# Designing a nanobody against a Photobacterium aminopeptidase

The target is an aminopeptidase from Photobacterium, possibly a single domain of it.

Target sequence: MDYDFSQTEINIEQGTLVVTPPLFEFDNFTVVAKVLLQRLDATLIDQEPSADLQQWLIDFEGCQLLLKAEYYTASMWLELLTLNDIESLIFIQQLLSHY

The site combines a helical surface bearing aromatic and aliphatic side chains with neighbouring acidic loops.

Starting nanobody: EVQLVESGGGVVQPGGSLRLSCAASGFTIRDNNMYWYRQAAGIERELIASIFKSGNTSYVKSVKGRFTISRDNSENTMYLQMNSLRAEDTGLYYCAKRAGSNSTDSSSPDYNGFYWGQGTLVTVSS

Predicted structure:
């Protein structure tokens, strides 16, 4: 599948980067998330699936952050564990703009 | 101490080719994602190519198909092969490495959480 992650929305104050591709459906999260990790060359560390929320702990260049999706809004985003890592999130946005 | 040294810049005609080099020391390029940026006069540095630890690569749209990023892990050197050069490719080219989120090295990033080289100038003109 060829997903478009280039249209992102960052919130610096909350440390979140919305990466929802067009036509995203929550039930497809696992497939979509794996493609995103390949494009970032990021590593899956742990996952906590539930009926309404997906939460993957991932590592990007030594920065651990959460990849999340929620059913009700059909949304998918990256979320920092600490705002000290905001430069990593800004850089991820820049990288995704290349796809 | 992390150091990056770019070389290979010069003056070429449109349609020409150049190969840039980035010699790295103080870390192993095999274990790190590496990046090329360029800066035209009067604008901010632009990320143009990436090579990841896995060997995967990515490119900004304006250079995709014309530029190739690569590395030689045994020489600890990254390259940017630039073909079909255009006037708009003129600028100062930097190689870069991110400091990582856990870095506390006080000699670490000089600019926006990156280690940078000095840059090598590419001029495309007839």
């Amino acid at each position: 599948m060829d997903y478009d992650f280039s249209q992102t929305e960052i919130n610096i104050e909350q440390g979140t980067l919305v990466v929802t591709p067009p036509l995203f459906e929550f039930d497809n999260f696992t497939v979509v998330a794996k493609v995103l990790l390949q494009r970032l060359d990021a590593t899956l560390i742990d996952q906590e699936p539930s009926a309404d929320l997906q939460q993957w702990l991932i590592d990007f260049e030594g920065c651990q952050l959460l990849l999340k999706a929620e059913y009700y809004t059909a949304s998918m985003w990256l979320e920092l564990l600490t705002l000290n890592d905001i430069e990593s999130l800004i850089f991820i946005q820049q990288l995704l703009s290349h796809y | 101490e992390v150091q990056l040294v770019e070389s290979g810049g010069g003056v070429v005609q449109p349609g020409g080719s150049l190969r840039l080099s980035c010699a790295a020391s103080g870390f192993t390029i095999r274990d790190n994602n590496m990046y090329w940026y360029r800066q035209a006069a009067g604008i901010e540095r632009e990320l143009i190519a990436s090579i990841f630890k896995s060997g995967n690569t990515s490119y900004v749209k304006s250079v995709k198909g014309r530029f190739t990023i690569s590395r030689d892990n045994s020489e600890n050197t990254m390259y940017l092969q630039m073909n079909s050069l255009r006037a708009e490719d003129t600028g100062l080219y930097y190689c870069a490495k991110r400091a990582g989120s856990n870095s506390t090295d006080s000699s670490s990033p000089d600019y926006n959480g990156f280690y940078w080289g000095q840059g090598t100038l590419v001029t495309v003109s007839s």

Residues are numbered sequentially along each chain, without an antibody scheme. All structures and binding outcomes here are computational predictions, and none has been measured.

## Variant 1

Q: What does Lys53Asn/Ser101Ile/Asn102Thr do to the starting nanobody?

A: It is predicted to bind more weakly, so the starting design stays. In CDR2, binder position 53 loses its backbone hydrogen bond to target Asp41. In CDR3, Ile101 still rests against target Cys63 and Asp85 but lacks the hydroxyl that bonded to the Gly62 backbone, and position 102 loses a faint contact. Either missing bond could contribute.

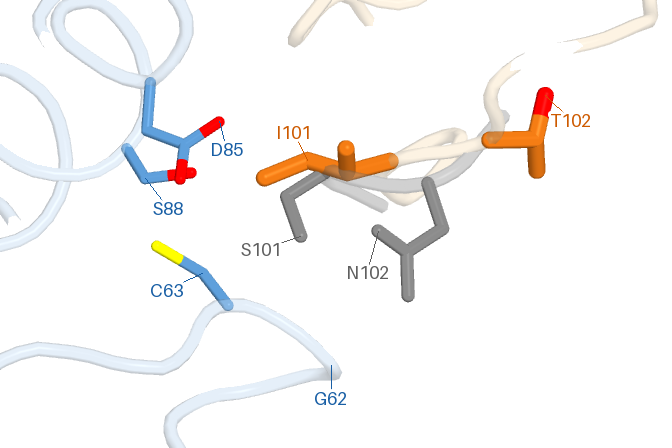
Ser101Ile/Asn102Thr near target Gly62, Cys63 and Asp85, with old side chains gray, new ones orange and target residues blue. In every panel, a dashed line is a polar contact in that particular model; the text follows the consensus of the predictions, so the two can differ.

## Variant 2

Q: How does Lys53Asn/Thr57Trp/Ser58Tyr fare?

A: Predicted binding is far weaker, and the variant is dropped. The larger CDR2 rings find no new partners: Trp57 stays off the target, and Tyr58 meets target Tyr99 as serine did. Binder positions 53 and 54 both lose backbone hydrogen bonds to target Asp41, a plausible cost.

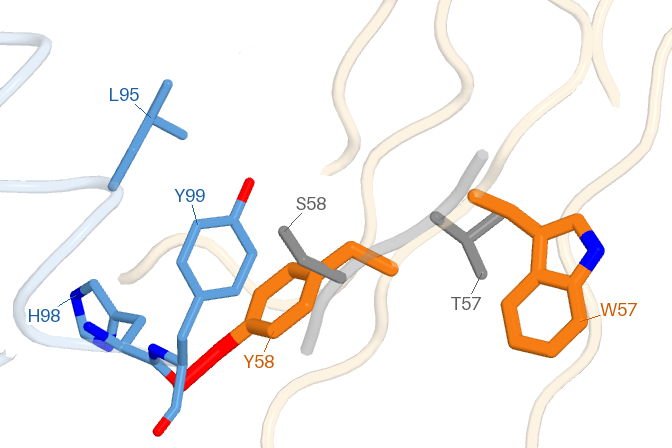
Thr57Trp/Ser58Tyr with target Leu95, His98 and Tyr99.

## Variant 3

Q: What happens with Phe52Leu/Ser54Val/Tyr59His?

A: This is expected to be a much weaker binder and is set aside. In the starting CDR2, Phe52 lies against target Asp41 and Leu95, Ser54 hydrogen-bonds to Asp41, and Tyr59 grazes His98. The variant cannot be placed reliably on the target, so its contacts are unknown.

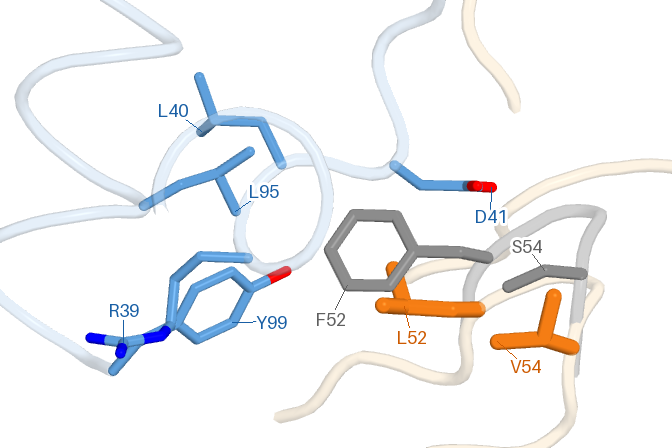
Phe52Leu/Ser54Val with target Leu40, Asp41 and Leu95.

## Variant 4

Q: What is the effect of Thr57Arg/Ser101Arg?

A: Predicted binding is essentially unchanged, and neither substitution is kept. Binder Arg57 makes no lasting contact. Arg101 forms a salt bridge with target Asp85 but gives up serine's contacts with Gly62 and Cys63, which may be an even trade.

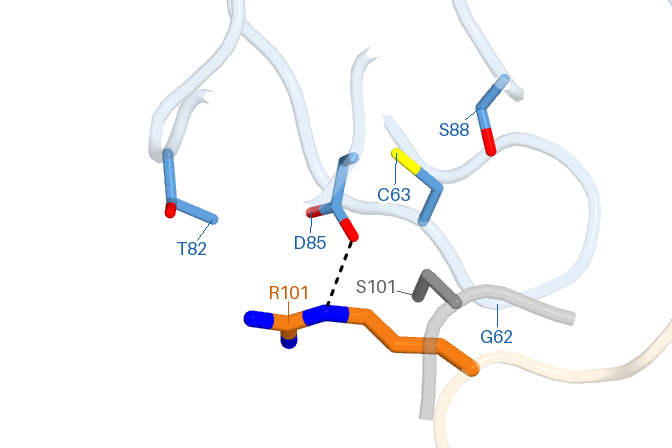
Ser101Arg with target Gly62, Cys63 and Asp85.

## Variant 5

Q: How does Phe52Lys/Ser58Gln/Arg98Ser compare with the start?

A: It underperforms badly in silico and is discarded. Binder Arg98, in CDR3, normally forms a salt bridge with target Glu61, hydrogen-bonds to Ser88 and leans on Phe91. Serine has neither that reach nor that charge. However, two CDR2 contact residues also change, and no dependable complex emerges to separate the effects.

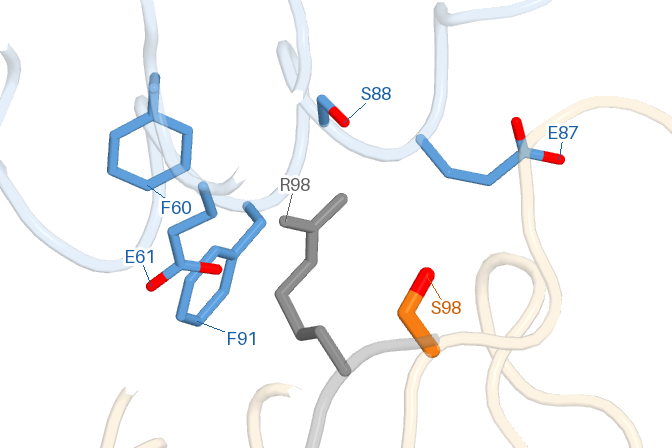
Arg98Ser with target Glu61, Ser88 and Phe91.

## Variant 6

Q: What comes of Tyr35Arg/Ser54Thr/Gly100Tyr?

A: The combination is expected to hurt greatly and is not kept. In CDR1, Arg35 replaces a hydrogen bond to target Glu61 with a salt bridge, while binder Tyr100 gains a hydrogen bond to target Asp85. Binder positions 53 and 54, however, lose their bonds to target Asp41, which may outweigh the gains.

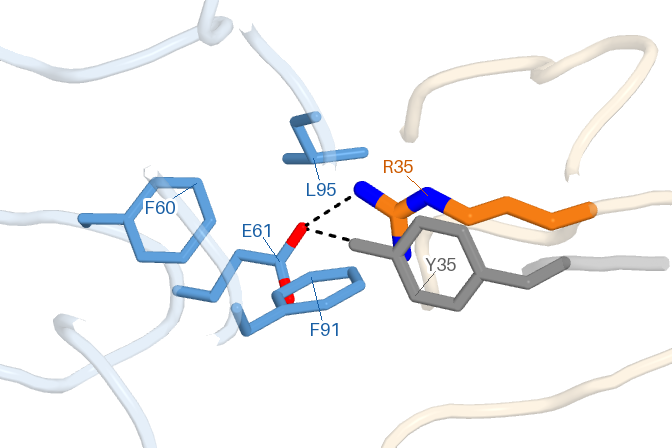
Tyr35Arg with target Glu61 and Phe91.

## Variant 7

Q: Where does Phe52Leu/Ser54Gly lead?

A: Predicted binding is much weaker, so the start remains the best design so far. Binder Leu52 trades target Leu95 for Leu40, and binder Asn56 gains a hydrogen bond to the target Gln38 backbone. Gly54 loses both of serine's bonds to target Asp41, and glycine's flexibility may also loosen the loop.

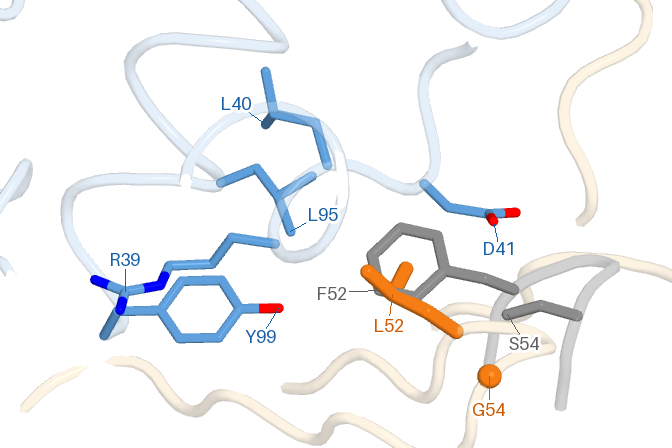
Phe52Leu/Ser54Gly with target Leu40, Asp41 and Leu95.

## Variant 8

Q: How does the nanobody respond to Ser50Phe/Ser54Thr?

A: It is predicted to bind far more weakly, and both substitutions are dropped. Binder Ser50 only skims target Leu95, whereas Phe50 lies against Leu95, His98 and Tyr99. Yet binder Ser58 loses Tyr99, and positions 53 and 54 lose their bonds to target Asp41. The added hydrophobic contact apparently fails to compensate.

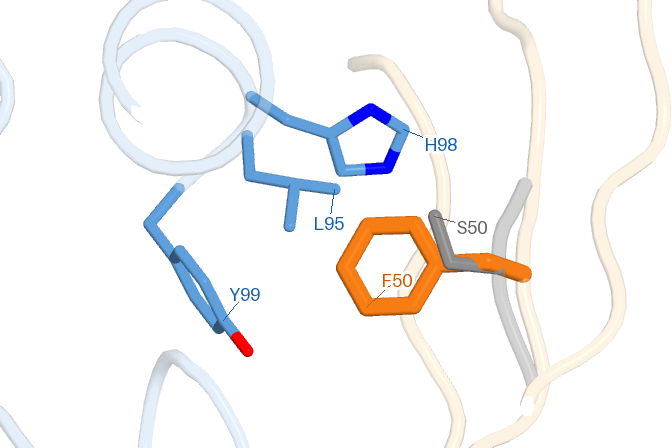
Ser50Phe with target Leu95, His98 and Tyr99.

## Variant 9

Q: What follows from Asn33Asp/Tyr35Phe/Ser54Thr?

A: A far weaker binder is expected, and the start stands. The original CDR1 residues Asn33 and Tyr35 both hydrogen-bond to target Glu61. Aspartate would bring a like charge near that glutamate, and phenylalanine lacks the donor hydroxyl. This remains inference, since the modelled placement is uncertain and position 54 changes too.

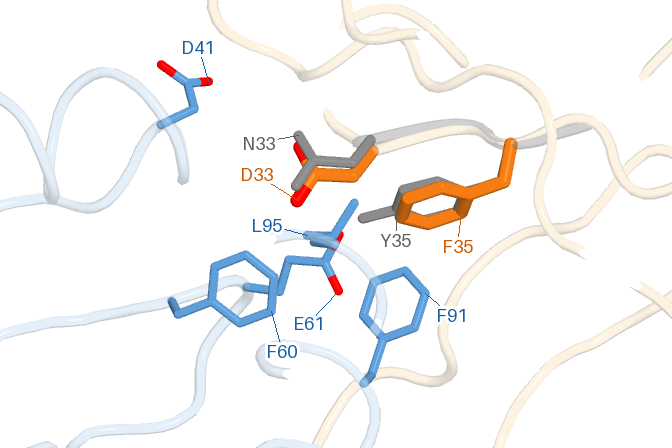
Asn33Asp/Tyr35Phe laid onto the earlier design's pose, with target Asp41, Glu61 and Phe91.

## Variant 10

Q: What does Asn33His/Phe52Glu do?

A: It underperforms by a wide margin in silico and is left behind. The substitutions replace a hydrogen-bond partner of target Glu61 and a ring lying against target Asp41 and Leu95. Binder Glu52 might repel Asp41, but there is no trustworthy model of the complex to show it.

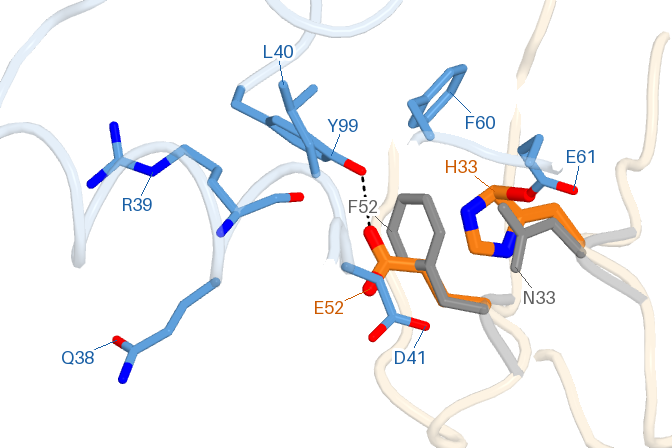
Asn33His/Phe52Glu with target Leu40, Asp41 and Glu61.

## Variant 11

Q: How does Phe52Leu/Phe114Thr fare?

A: It is predicted to bind more tightly and becomes the best design so far. Binder Leu52 again exchanges target Leu95 for Leu40, and Asn56 bonds to the target Gln38 backbone. Binder Lys53 and Ser58 settle against target Asp41 and His98, respectively. In CDR3, Thr114 gives up contact with target Phe91.

Variant 7 also has Leu52, which points to Gly54 as its likely problem, although Thr114 may contribute here. Binder Ser54 now keeps only its backbone bond to Asp41, so its side-chain bond seems dispensable.

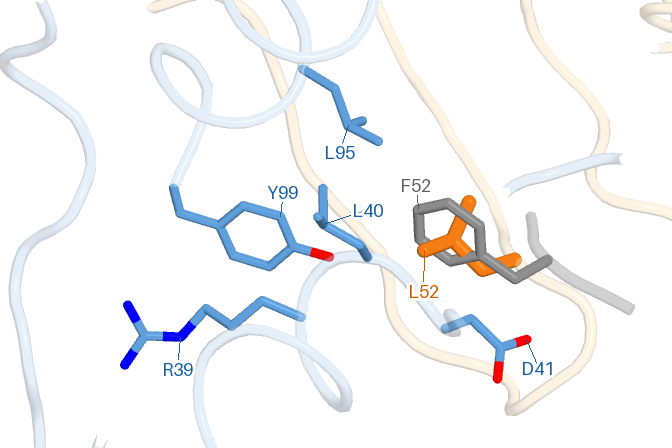
Phe52Leu with target Leu40, Asp41 and Leu95.

## Variant 12

Q: What happens when Gly100Arg/Ser101His/Ser103Asp is added?

A: This outperforms variant 11 in silico, and all three CDR3 substitutions are carried forward. The contacts do not explain why. Binder Arg100 only brushes target Glu61 and Gly62, His101 loses serine's hydrogen bonds to target Gly62 and Asp85, and position 103 stays off the interface.

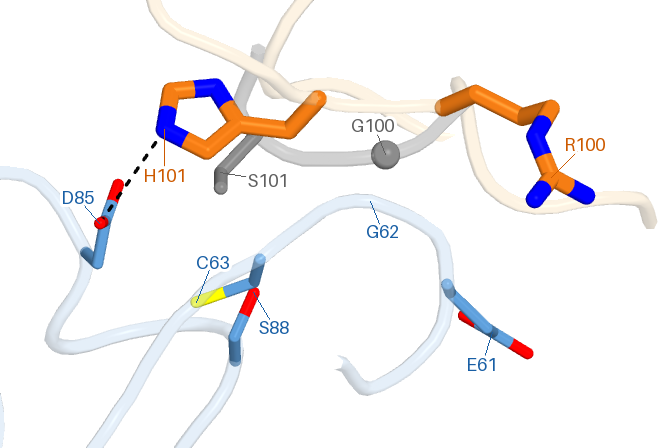
Gly100Arg/Ser101His with target Glu61, Gly62 and Asp85.

## Variant 13

Q: How does Leu52Phe/Ser54Gly/His101Lys compare with the best design so far?

A: Predicted binding is far weaker, so variant 12 stays. Binder Phe52 regains target Leu95, and Lys101 pairs with target Asp85. Gly54 keeps its backbone bond to target Asp41, but binder Lys53 loses its own, and binder Ser58 and Lys64 let go of target His98. CDR2 may be seated less well.

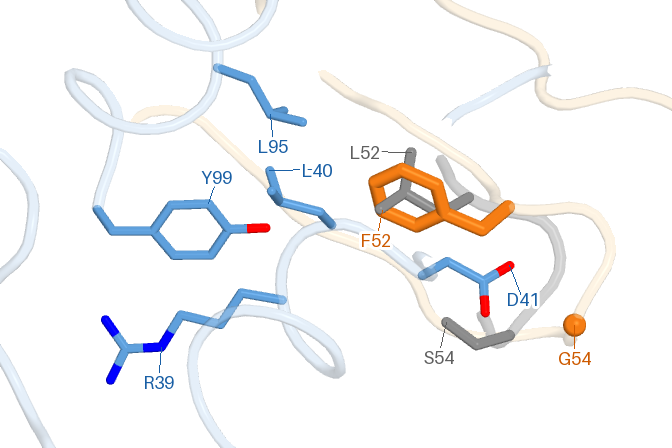
Leu52Phe/Ser54Gly with target Leu40, Asp41 and Leu95.

## Variant 14

Q: What is the result of Asn33Tyr/Thr57Phe/Asn102Ser?

A: These substitutions are expected to hurt considerably and are dropped. Binder Tyr33 hydrogen-bonds to the backbone of target Leu40 and Asp41, in place of asparagine's bond to Glu61. Binder Leu52 loses Leu40, Ser58 and Lys64 lose target His98, and positions 57 and 102 make no stable contact. The bulky tyrosine may displace neighbouring CDR2.

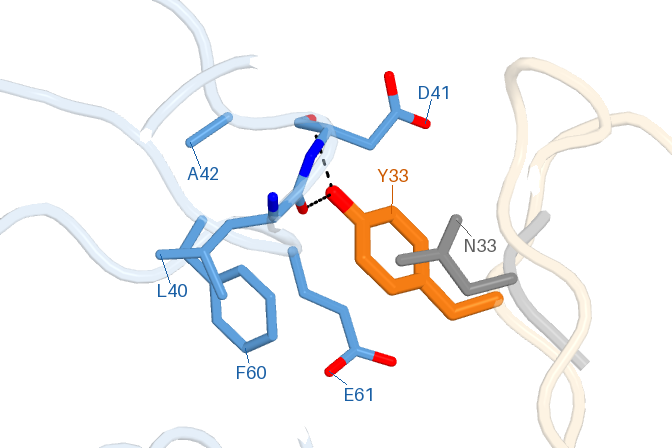
Asn33Tyr with target Leu40, Asp41, Phe60 and Glu61.

## Variant 15

Q: What about His101Lys/Ser108Gly?

A: It performs about equally in silico, and variant 12 is retained. Where histidine made only glancing contacts, binder Lys101 meets target Gly62 and forms a salt bridge with Asp85. Position 108 stays clear of the target. As in variant 4, bridging to Asp85 brings no evident benefit, perhaps because water competes for the charges.

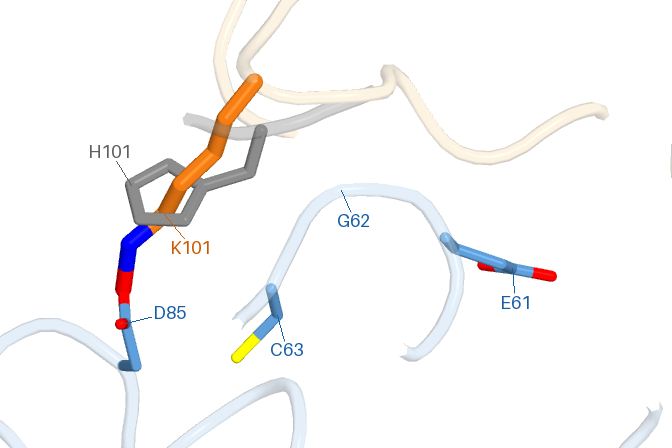
His101Lys with target Gly62 and Asp85.

## Variant 16

Q: How does Ser54Arg/Tyr59Ala/Arg100Ala turn out?

A: It is expected to be a much weaker binder and is not adopted. Binder Arg54 forms a salt bridge with target Asp41 but loses serine's backbone hydrogen bond, suggesting that close fit matters more here than charge. The alanines replace residues with only light target contacts, though they could affect the nanobody's own structure.

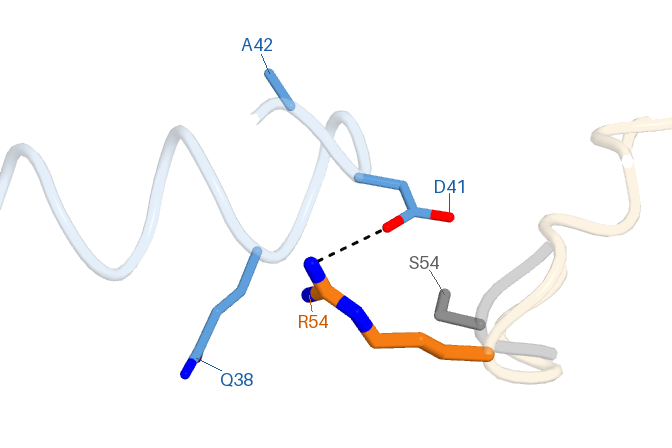
Ser54Arg with target Gln38, Asp41 and Ala42.

## Variant 17

Q: What does Ile29Phe/Asp31Thr/His101Lys do?

A: Predicted binding is stronger, and all three substitutions are kept. CDR1 positions 29 and 31 have no lasting target contact before or after, and Lys101 has none here. Elsewhere, binder Lys53 gains a salt bridge to target Asp41 and a hydrogen bond to its backbone, while Ser54 recovers its side-chain bond to Asp41. The benefit appears indirect and cannot be assigned to one substitution.

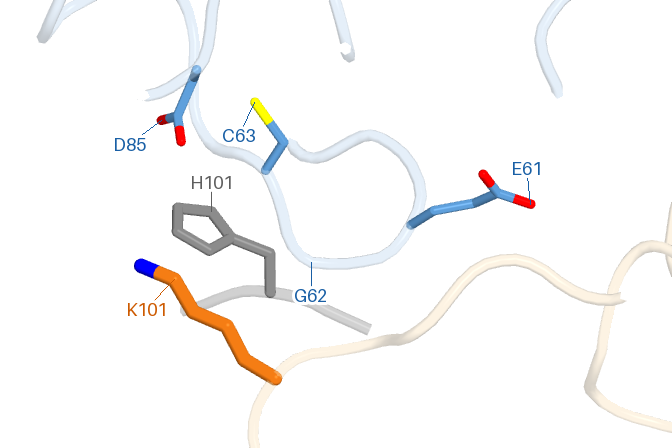
His101Lys with target Glu61, Gly62 and Asp85.

## The best design

Variant 17 is the best overall and is predicted to bind far more tightly than the start, with a confidently modelled interface. It carries Ile29Phe/Asp31Thr/Phe52Leu/Gly100Arg/Ser101Lys/Ser103Asp/Phe114Thr.

Final sequence: EVQLVESGGGVVQPGGSLRLSCAASGFTFRTNNMYWYRQAAGIERELIASILKSGNTSYVKSVKGRFTISRDNSENTMYLQMNSLRAEDTGLYYCAKRARKNDTDSSSPDYNGTYWGQGTLVTVSS

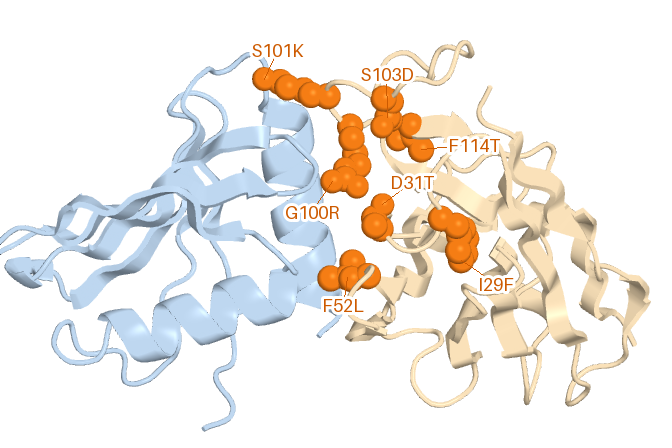
The final complex, with the target pale blue, the binder pale orange and side chains that differ from the start as orange spheres.

## What this target wants from a binder

The predictions favor a CDR2 fitted closely around target Asp41. Binder Leu52 lies against target Leu40 and Asp41, Lys53 and Ser54 supply charge and hydrogen bonds, and Asn56 reaches the target Gln38 backbone. Every variant replacing Ser54 or Lys53 underperforms in silico, although neither is ever changed alone.

At target Glu61, the favored designs keep hydrogen-bond donors at binder Asn33 and Tyr35 and the long, positive side chain of Arg98. Binder Tyr35, Leu47 and Arg98 cover target Phe91, while Leu47, the small Ser58, Val60 and Lys64 meet target His98.

The predictions argue against acidic residues facing Asp41 or Glu61, bulky rings at binder position 33, and added contacts that come at the cost of CDR2's backbone bonds to Asp41. A salt bridge to target Asp85 appears optional.